# Tuning a nanobody against a SnoaL-like domain

The nanobody covered one face of a helix and the loops flanking it on a SnoaL-like domain-containing protein from unclassified Porticoccaceae. The helix exposed a glutamate and several small side chains, one loop offered aromatic rings and a proline, and the other was acidic.

Target sequence: MKSVEQRIQTLEDRQALQELTSSYLIALDDAADLEQLLNHFTDDAVFDMTALDYPTFEGMAALRELFTGAFASMNHSAHYATNFKIDSLEQDRASARTHAMGMGVPVEGESVLFYVQYHLQFQRINGNWKIKSLRGQPLMPIS

Starting nanobody: EVQLVESGGGLVQAGGSLRLSCVASGIDLSDINIAWYRQPPGNERDWVATINKKEAFDADSVKGRFTVSRDNAKNTLYLQMNSLEPEDTATYYCWDQIRIIWGQGTLVTVSS

Modelled complex:
Amino acid sequence: MKSVEQRIQTLEDRQALQELTSSYLIALDDAADLEQLLNHFTDDAVFDMTALDYPTFEGMAALRELFTGAFASMNHSAHYATNFKIDSLEQDRASARTHAMGMGVPVEGESVLFYVQYHLQFQRINGNWKIKSLRGQPLMPIS
Amino acid sequence: EVQLVESGGGLVQAGGSLRLSCVASGIDLSDINIAWYRQPPGNERDWVATINKKEAFDADSVKGRFTVSRDNAKNTLYLQMNSLEPEDTATYYCWDQIRIIWGQGTLVTVSS
């Protein structure tokens, strides 16, 4: 039987994982503070959108290149994540899935729209949850 | 339809120079973020250099040797490669991150 303190910690962790994921997407859409966005990730994090024909981005230098490009490419951006489901929760590791709709008006060319399932891995670093891995799979064809 | 077409690859001796071109059609390159990647034989694609409206920047492995630039009148992205080394041997691609469009690639072989 888990203690009251353990049960409260579990609830707080579930809330923190959802909050972290939402905060990341808001930071991405705000496009205002690259370092604040990067702080959502572990130093060795993997951003894996290879199912969308991206290269793999591993580690902070690669993530910086990716998100610098994302910030420079959009005049407007919005990501909506729903159906957030925690698949596993351990003391210092967790995993979740969510469905995301991403849309944007790029600096040049036609508006973009994506429907993607995100698979997230999380790690607790110095008492704070961070994204260790973010993998996307398309939910439907993009045309 | 947006398309990216690389050219300018070939065989070059170590210490030599080469300039690659990436010509875009269906989109204006003037203000967009666009990048050069390379894929060494048997390896993953690696980031080389990026240019956007504000700046150009490059990977540590090519710093000081490669320069990315563009000619807006020709709608063309360039990669000037100097002081080439055998480890620069790769297929070079340009990539539009937002539209998720790769060119077909151009092969650079650096002989020792």

All structures were predicted, and each outcome came from comparing modelled interfaces, with nothing measured. Numbering runs sequentially along each chain, without an antibody scheme.

Initially, CDR1 lay against target Glu108 and Gly69, while binder Tyr37, Trp47 and Thr50 hydrogen-bonded to target Glu65. In CDR3, Trp95 rested on target Tyr54, Pro55 and Phe57. Each variant was made from, and compared with, the best design so far, called the parent sequence.

## 1. Asn33Ala and Phe57Leu

Asn33Ala with Phe57Leu was predicted to make the nanobody bind far worse. In CDR1, Ala33 still touched target Gly69 and added a backbone hydrogen bond to Ser73. In CDR2, however, leucine lost the contact that the phenyl ring had made with target Thr68, and binder Ile100 left target Leu52. The shorter side chains may have covered the helix less well.

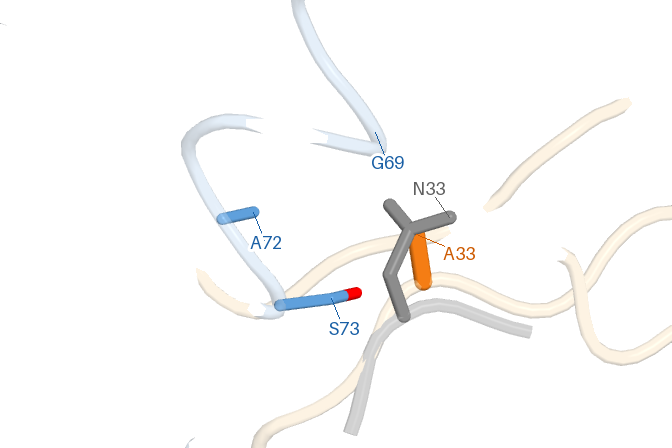
Asn33Ala beside target Gly69, Ala72 and Ser73, with the old side chain gray, the new one orange and target residues blue. Only one of the repeated predictions is pictured each time, with dashes for its possible hydrogen bonds; the description keeps to bonds found in a majority of the models.

## 2. Ile27Arg and Asn33Trp

Ile27Arg and Asn33Trp made for a far worse predicted binder. Ile27 had leaned on target Glu108 and Asn33 on target Gly69, but the variant could not be placed reliably. Tryptophan may be too bulky so close to the helix, although the arginine could also be responsible.

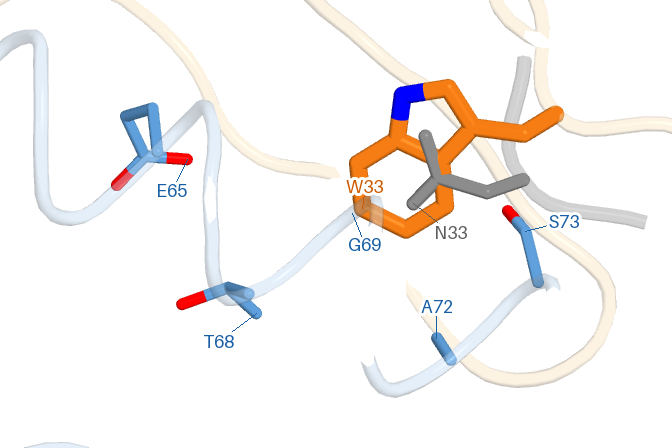
Asn33Trp with target Glu65, Gly69 and Ala72.

## 3. Asp28Thr and Asn33Asp

The Asp28Thr, Asn33Asp variant performed far worse than the parent sequence in the predictions. Thr28 removed a negative charge near target Glu108 but kept little contact with it. Asp33 stayed on target Gly69 while bringing a new negative charge near Glu65, so one repulsion may have been traded for a costlier one.

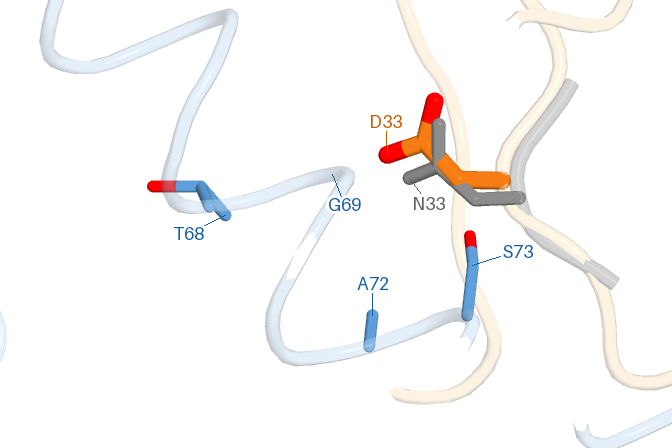
Asn33Asp with target Thr68, Gly69, Ala72 and Ser73.

## 4. Ile32Phe and Ile98Phe

With Ile32Phe and Ile98Phe, the modelled interaction was severely undermined. Ile32 had touched target Glu108, and Ile98 in CDR3 had sat among target Ser73, Met74 and Pro106. No dependable arrangement emerged, so crowding by the larger rings is only a plausible explanation.

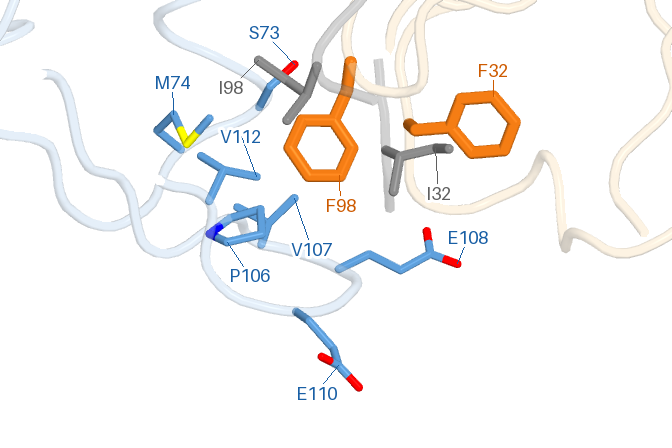
Ile98Phe and Ile32Phe with target Ser73, Met74, Pro106 and Glu108.

## 5. Phe57Tyr and Ile98Ser

Phe57Tyr with Ile98Ser was predicted to make the nanobody bind better. Tyr57 kept the ring against target Thr68 and also reached Glu65, forming a hydrogen bond that a phenyl ring cannot offer. The smaller Ser98 gave up target Ser73 and Met74 but retained Pro106.

Nearby, binder Asn33 gained target Ala72 and binder Arg99 gained target Gly109, while binder Gln97 let go of target Tyr54. The new hydrogen bond is an attractive explanation, but neither change was tested alone. Both were carried into the new parent sequence.

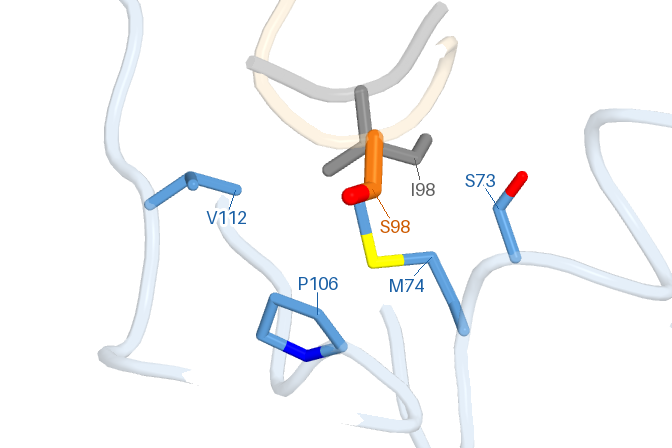
Ile98Ser with target Ser73, Met74 and Pro106.

## 6. Asn33Thr and Arg99Tyr

Asn33Thr and Arg99Tyr gave a much poorer predicted binder, with no trustworthy placement. In the parent sequence, Asn33 lay along target Gly69, Ala72 and Ser73, while Arg99 touched target Gly109 and hydrogen-bonded to the backbone of Glu110. A branched threonine might fit the helix badly, and tyrosine lacks arginine's flexibility and positive charge beside an acidic loop.

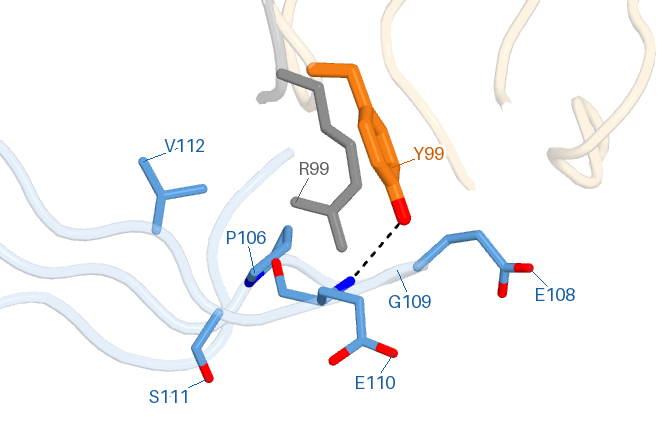
Arg99Tyr with target Glu108, Gly109 and Glu110.

## 7. Trp95Met and Arg99His

The Trp95Met, Arg99His variant fell far below the parent sequence in predicted binding. Its position on the target was uncertain, leaving only the old contacts as a guide. Methionine probably could not replace tryptophan's broad face against target Tyr54, Pro55 and Phe57, and histidine may have been too short to reach the target's Glu110 backbone.

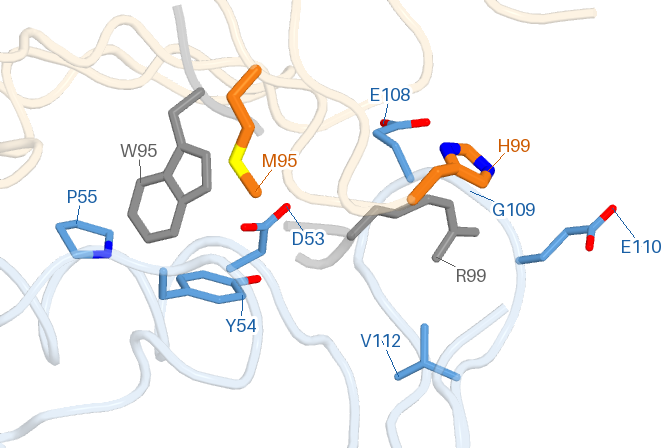
Arg99His and Trp95Met with target Tyr54, Pro55, Gly109 and Glu110.

## 8. Glu55Ser and Ile100Leu

Glu55Ser and Ile100Leu greatly weakened the computed interaction. Glu55 in CDR2 had only grazed target Thr68, and serine found no lasting partner. Leu100 kept target Tyr54 but lost Asp53, and binder Ser98 slipped off target Pro106. Isoleucine's branching may suit this loop better, though such modest losses hardly explain so large a drop.

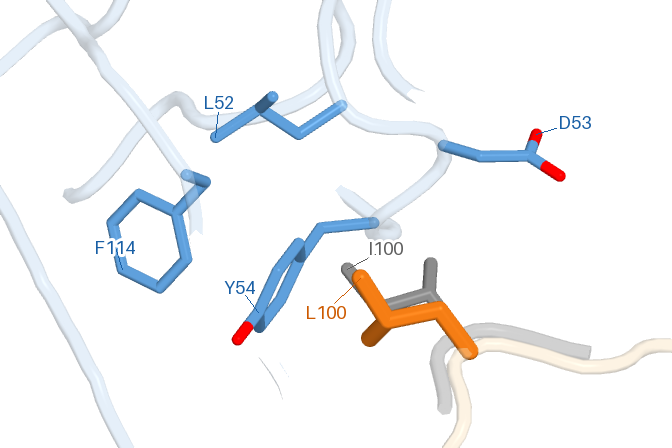
Ile100Leu with target Leu52, Asp53 and Tyr54.

## 9. Asp31Leu and Ser98Glu

Asp31Leu with Ser98Glu was predicted to make binding far worse. Asp31 had brushed target Val107, whereas leucine lay against Glu108. Glu98 exchanged target Pro106 for Ser73 and Met74, and neighbouring Arg99 lost both target Gly109 and its hydrogen bond to Glu110. That looser grip on the acidic loop may have outweighed the added packing.

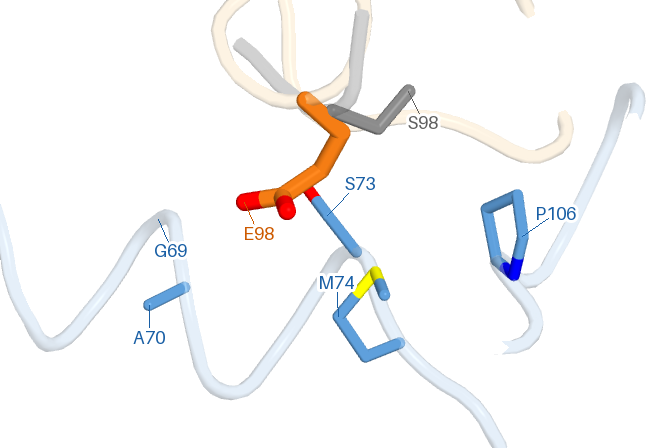
Ser98Glu with target Ser73, Met74 and Pro106.

## 10. Asp31Tyr and Tyr57Gly

Asp31Tyr and Tyr57Gly made for a far worse binder in the modelling, which found no convincing complex. Asp31 had been marginal, whereas Tyr57 had engaged target Glu65 and Thr68. Removing that side chain and loosening the CDR2 backbone seems the likelier cause, though added bulk at 31 cannot be excluded.

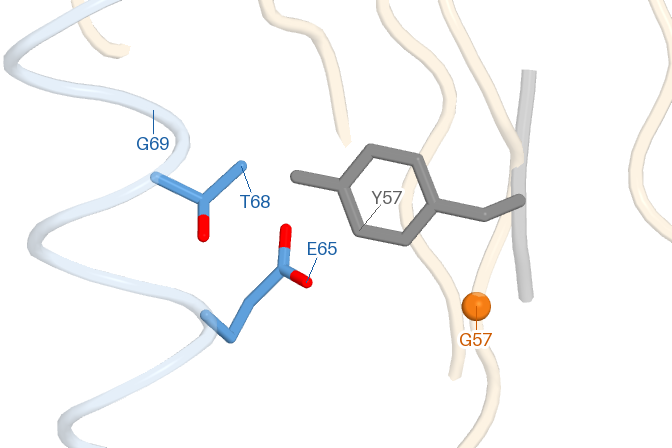
Tyr57Gly with target Glu65, Thr68 and Gly69.

## 11. Glu55Leu and Ser98Ile

The Glu55Leu, Ser98Ile variant was predicted to perform worse than the parent sequence. Leu55 made no consistent contact. Restoring Ile98 recovered target Ser73 and Met74, and binder Gln97 returned to target Tyr54, but binder Arg99 again lost target Gly109 and the Glu110 hydrogen bond. Together with variant 9, this suggested that larger side chains at 98 displace their neighbour.

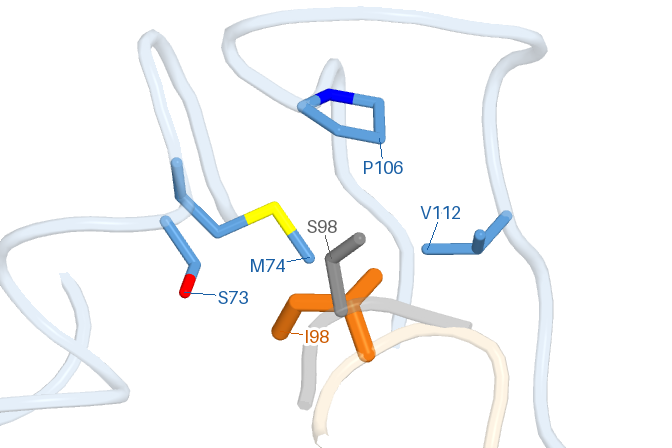
Ser98Ile with target Ser73, Met74 and Pro106.

## 12. Asn33Leu and Thr50His

With Asn33Leu and Thr50His, the predicted interaction was badly undermined and its geometry became unreliable. Thr50 had hydrogen-bonded to target Glu65, and Asn33 had fitted closely along the same helix. Histidine may have disrupted that bond, or the nonpolar leucine may have suited the helix poorly.

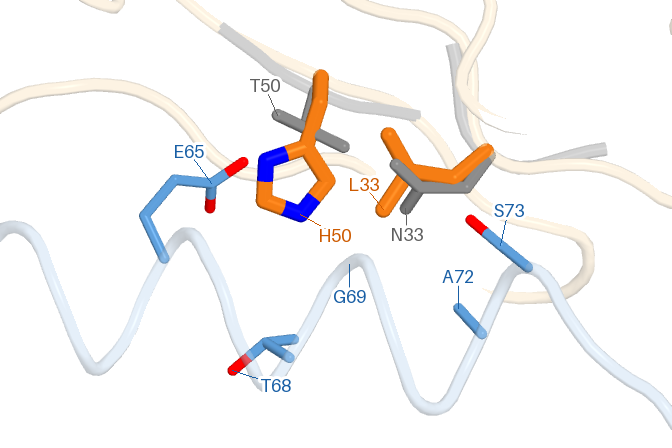
Asn33Leu and Thr50His, overlaid on the parent's pose, with target Glu65, Gly69 and Ala72.

## 13. Tyr57Arg and Trp95Met

Tyr57Arg with Trp95Met was predicted to make the nanobody bind far worse. The changes replaced the rings facing target Glu65 and Thr68 and the target's Tyr54 loop, and the new contacts could not be established. Trp95Met had now appeared in both this variant and variant 7, which cast suspicion on it without isolating it.

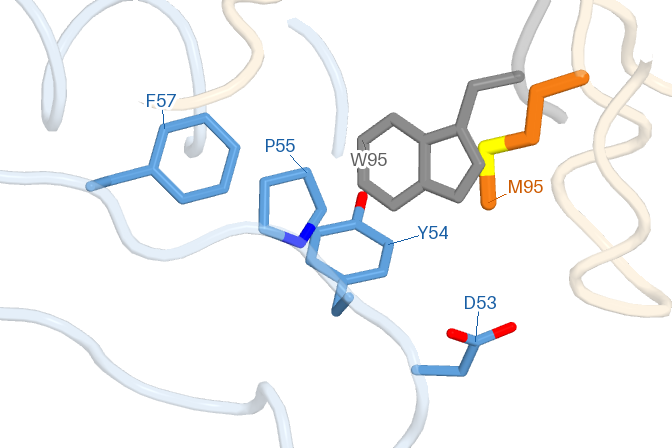
Trp95Met with target Tyr54, Pro55 and Phe57.

## 14. Asp28Gln and Tyr57Arg

Asp28Gln and Tyr57Arg made for a better predicted binder. Gln28 stayed against target Glu108 without aspartate's like charge. Arg57 kept target Thr68 and replaced the hydrogen bond to Glu65 with a salt bridge, while binder Ser98 lost target Pro106.

Both changes suited an acidic surface, so either or both could explain the gain. Since arginine was accommodated here, Trp95Met was probably the problem in variant 13. This variant became the parent sequence.

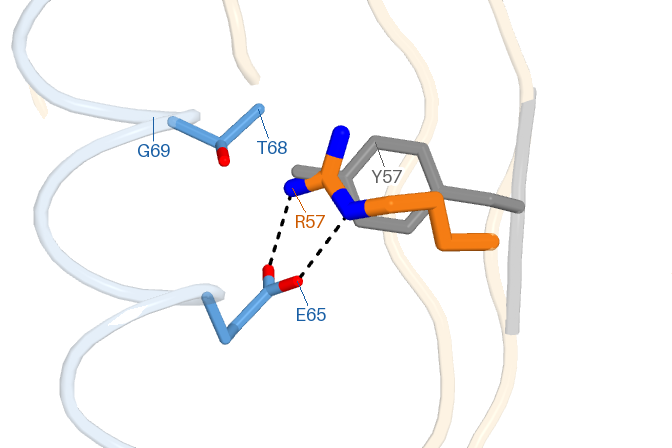
Tyr57Arg with target Glu65, Thr68 and Gly69.

## 15. Gln28Thr and Arg57Ser

The Gln28Thr, Arg57Ser variant did worse than the parent sequence in the predictions. Thr28 still touched target Glu108, but Ser57 scarcely reached target Glu65, losing the salt bridge and the Thr68 contact. The contacts therefore pointed to position 57 as the probable cause.

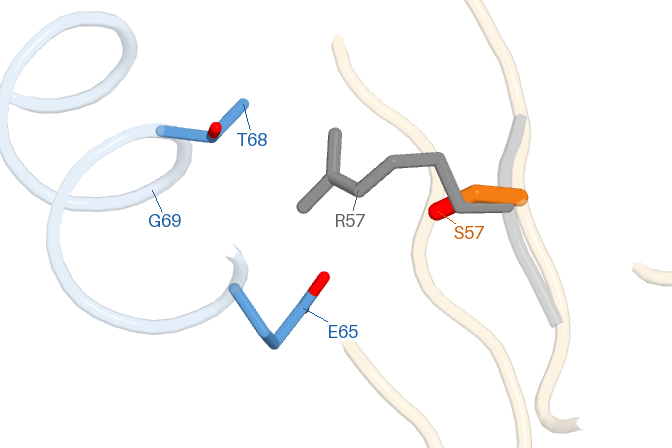
Arg57Ser with target Glu65, Thr68 and Gly69.

## 16. Arg99Gly and Ile100Val

Arg99Gly and Ile100Val sharply weakened the modelled interaction, leaving no well-defined complex. Glycine removed the side chain that had lain along target Gly109 and Glu110, and valine shortened the one on target Asp53 and Tyr54. CDR3 may thus have lost its hold on both loops at once.

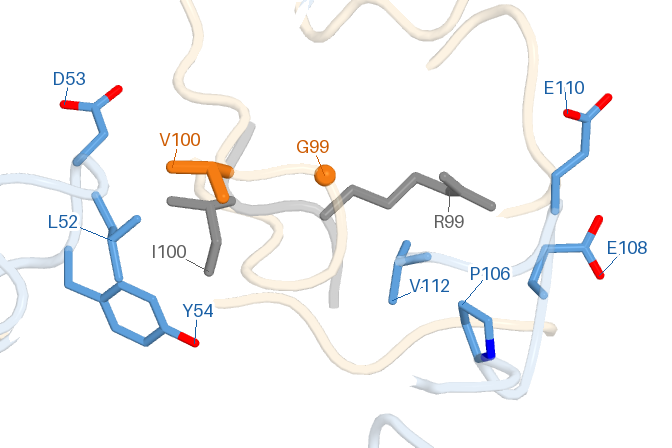
Arg99Gly and Ile100Val, overlaid on the parent's pose, with target Asp53, Tyr54 and Glu110.

## What the predictions favor

The best design was variant 14, carrying Asp28Gln, Phe57Arg and Ile98Ser relative to the start. It was predicted to bind far better than the starting nanobody, with a confidently modelled interface.

Final nanobody: EVQLVESGGGLVQAGGSLRLSCVASGIQLSDINIAWYRQPPGNERDWVATINKKEARDADSVKGRFTVSRDNAKNTLYLQMNSLEPEDTATYYCWDQSRIIWGQGTLVTVSS

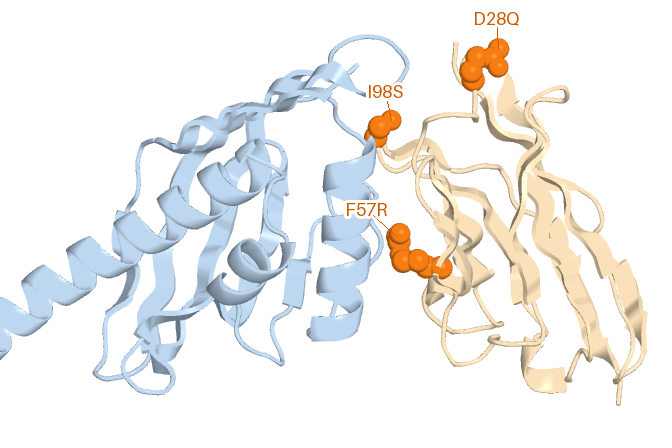
The final complex, with the target pale blue, the binder pale orange and side chains that differ from the start as orange spheres.

The predictions favored a binder that complements the target's glutamates. Target Glu65 was best served by hydrogen bonds from binder Trp47 and Thr50 and a long donor at 57, tyrosine or, in the best design, arginine. Beside target Glu108, that design had neutral Gln28, flanked by Ile27 and Ile32.

In CDR3, the favored pattern was a broad aromatic Trp95 and a branched Ile100 on the target's Tyr54 loop, with a small Ser98 beside an Arg99 that reached the target's Glu110 backbone. Binder Asn33 looked worth keeping against the helix, since every variant replacing it fared far worse.

Changes always came in pairs, so these preferences remain inferences. On that evidence, the predictions argued against adding acidic residues at 33 or 98, adding bulk at 32, 33 or 98, and trimming the side chains at 57, 95 or 99.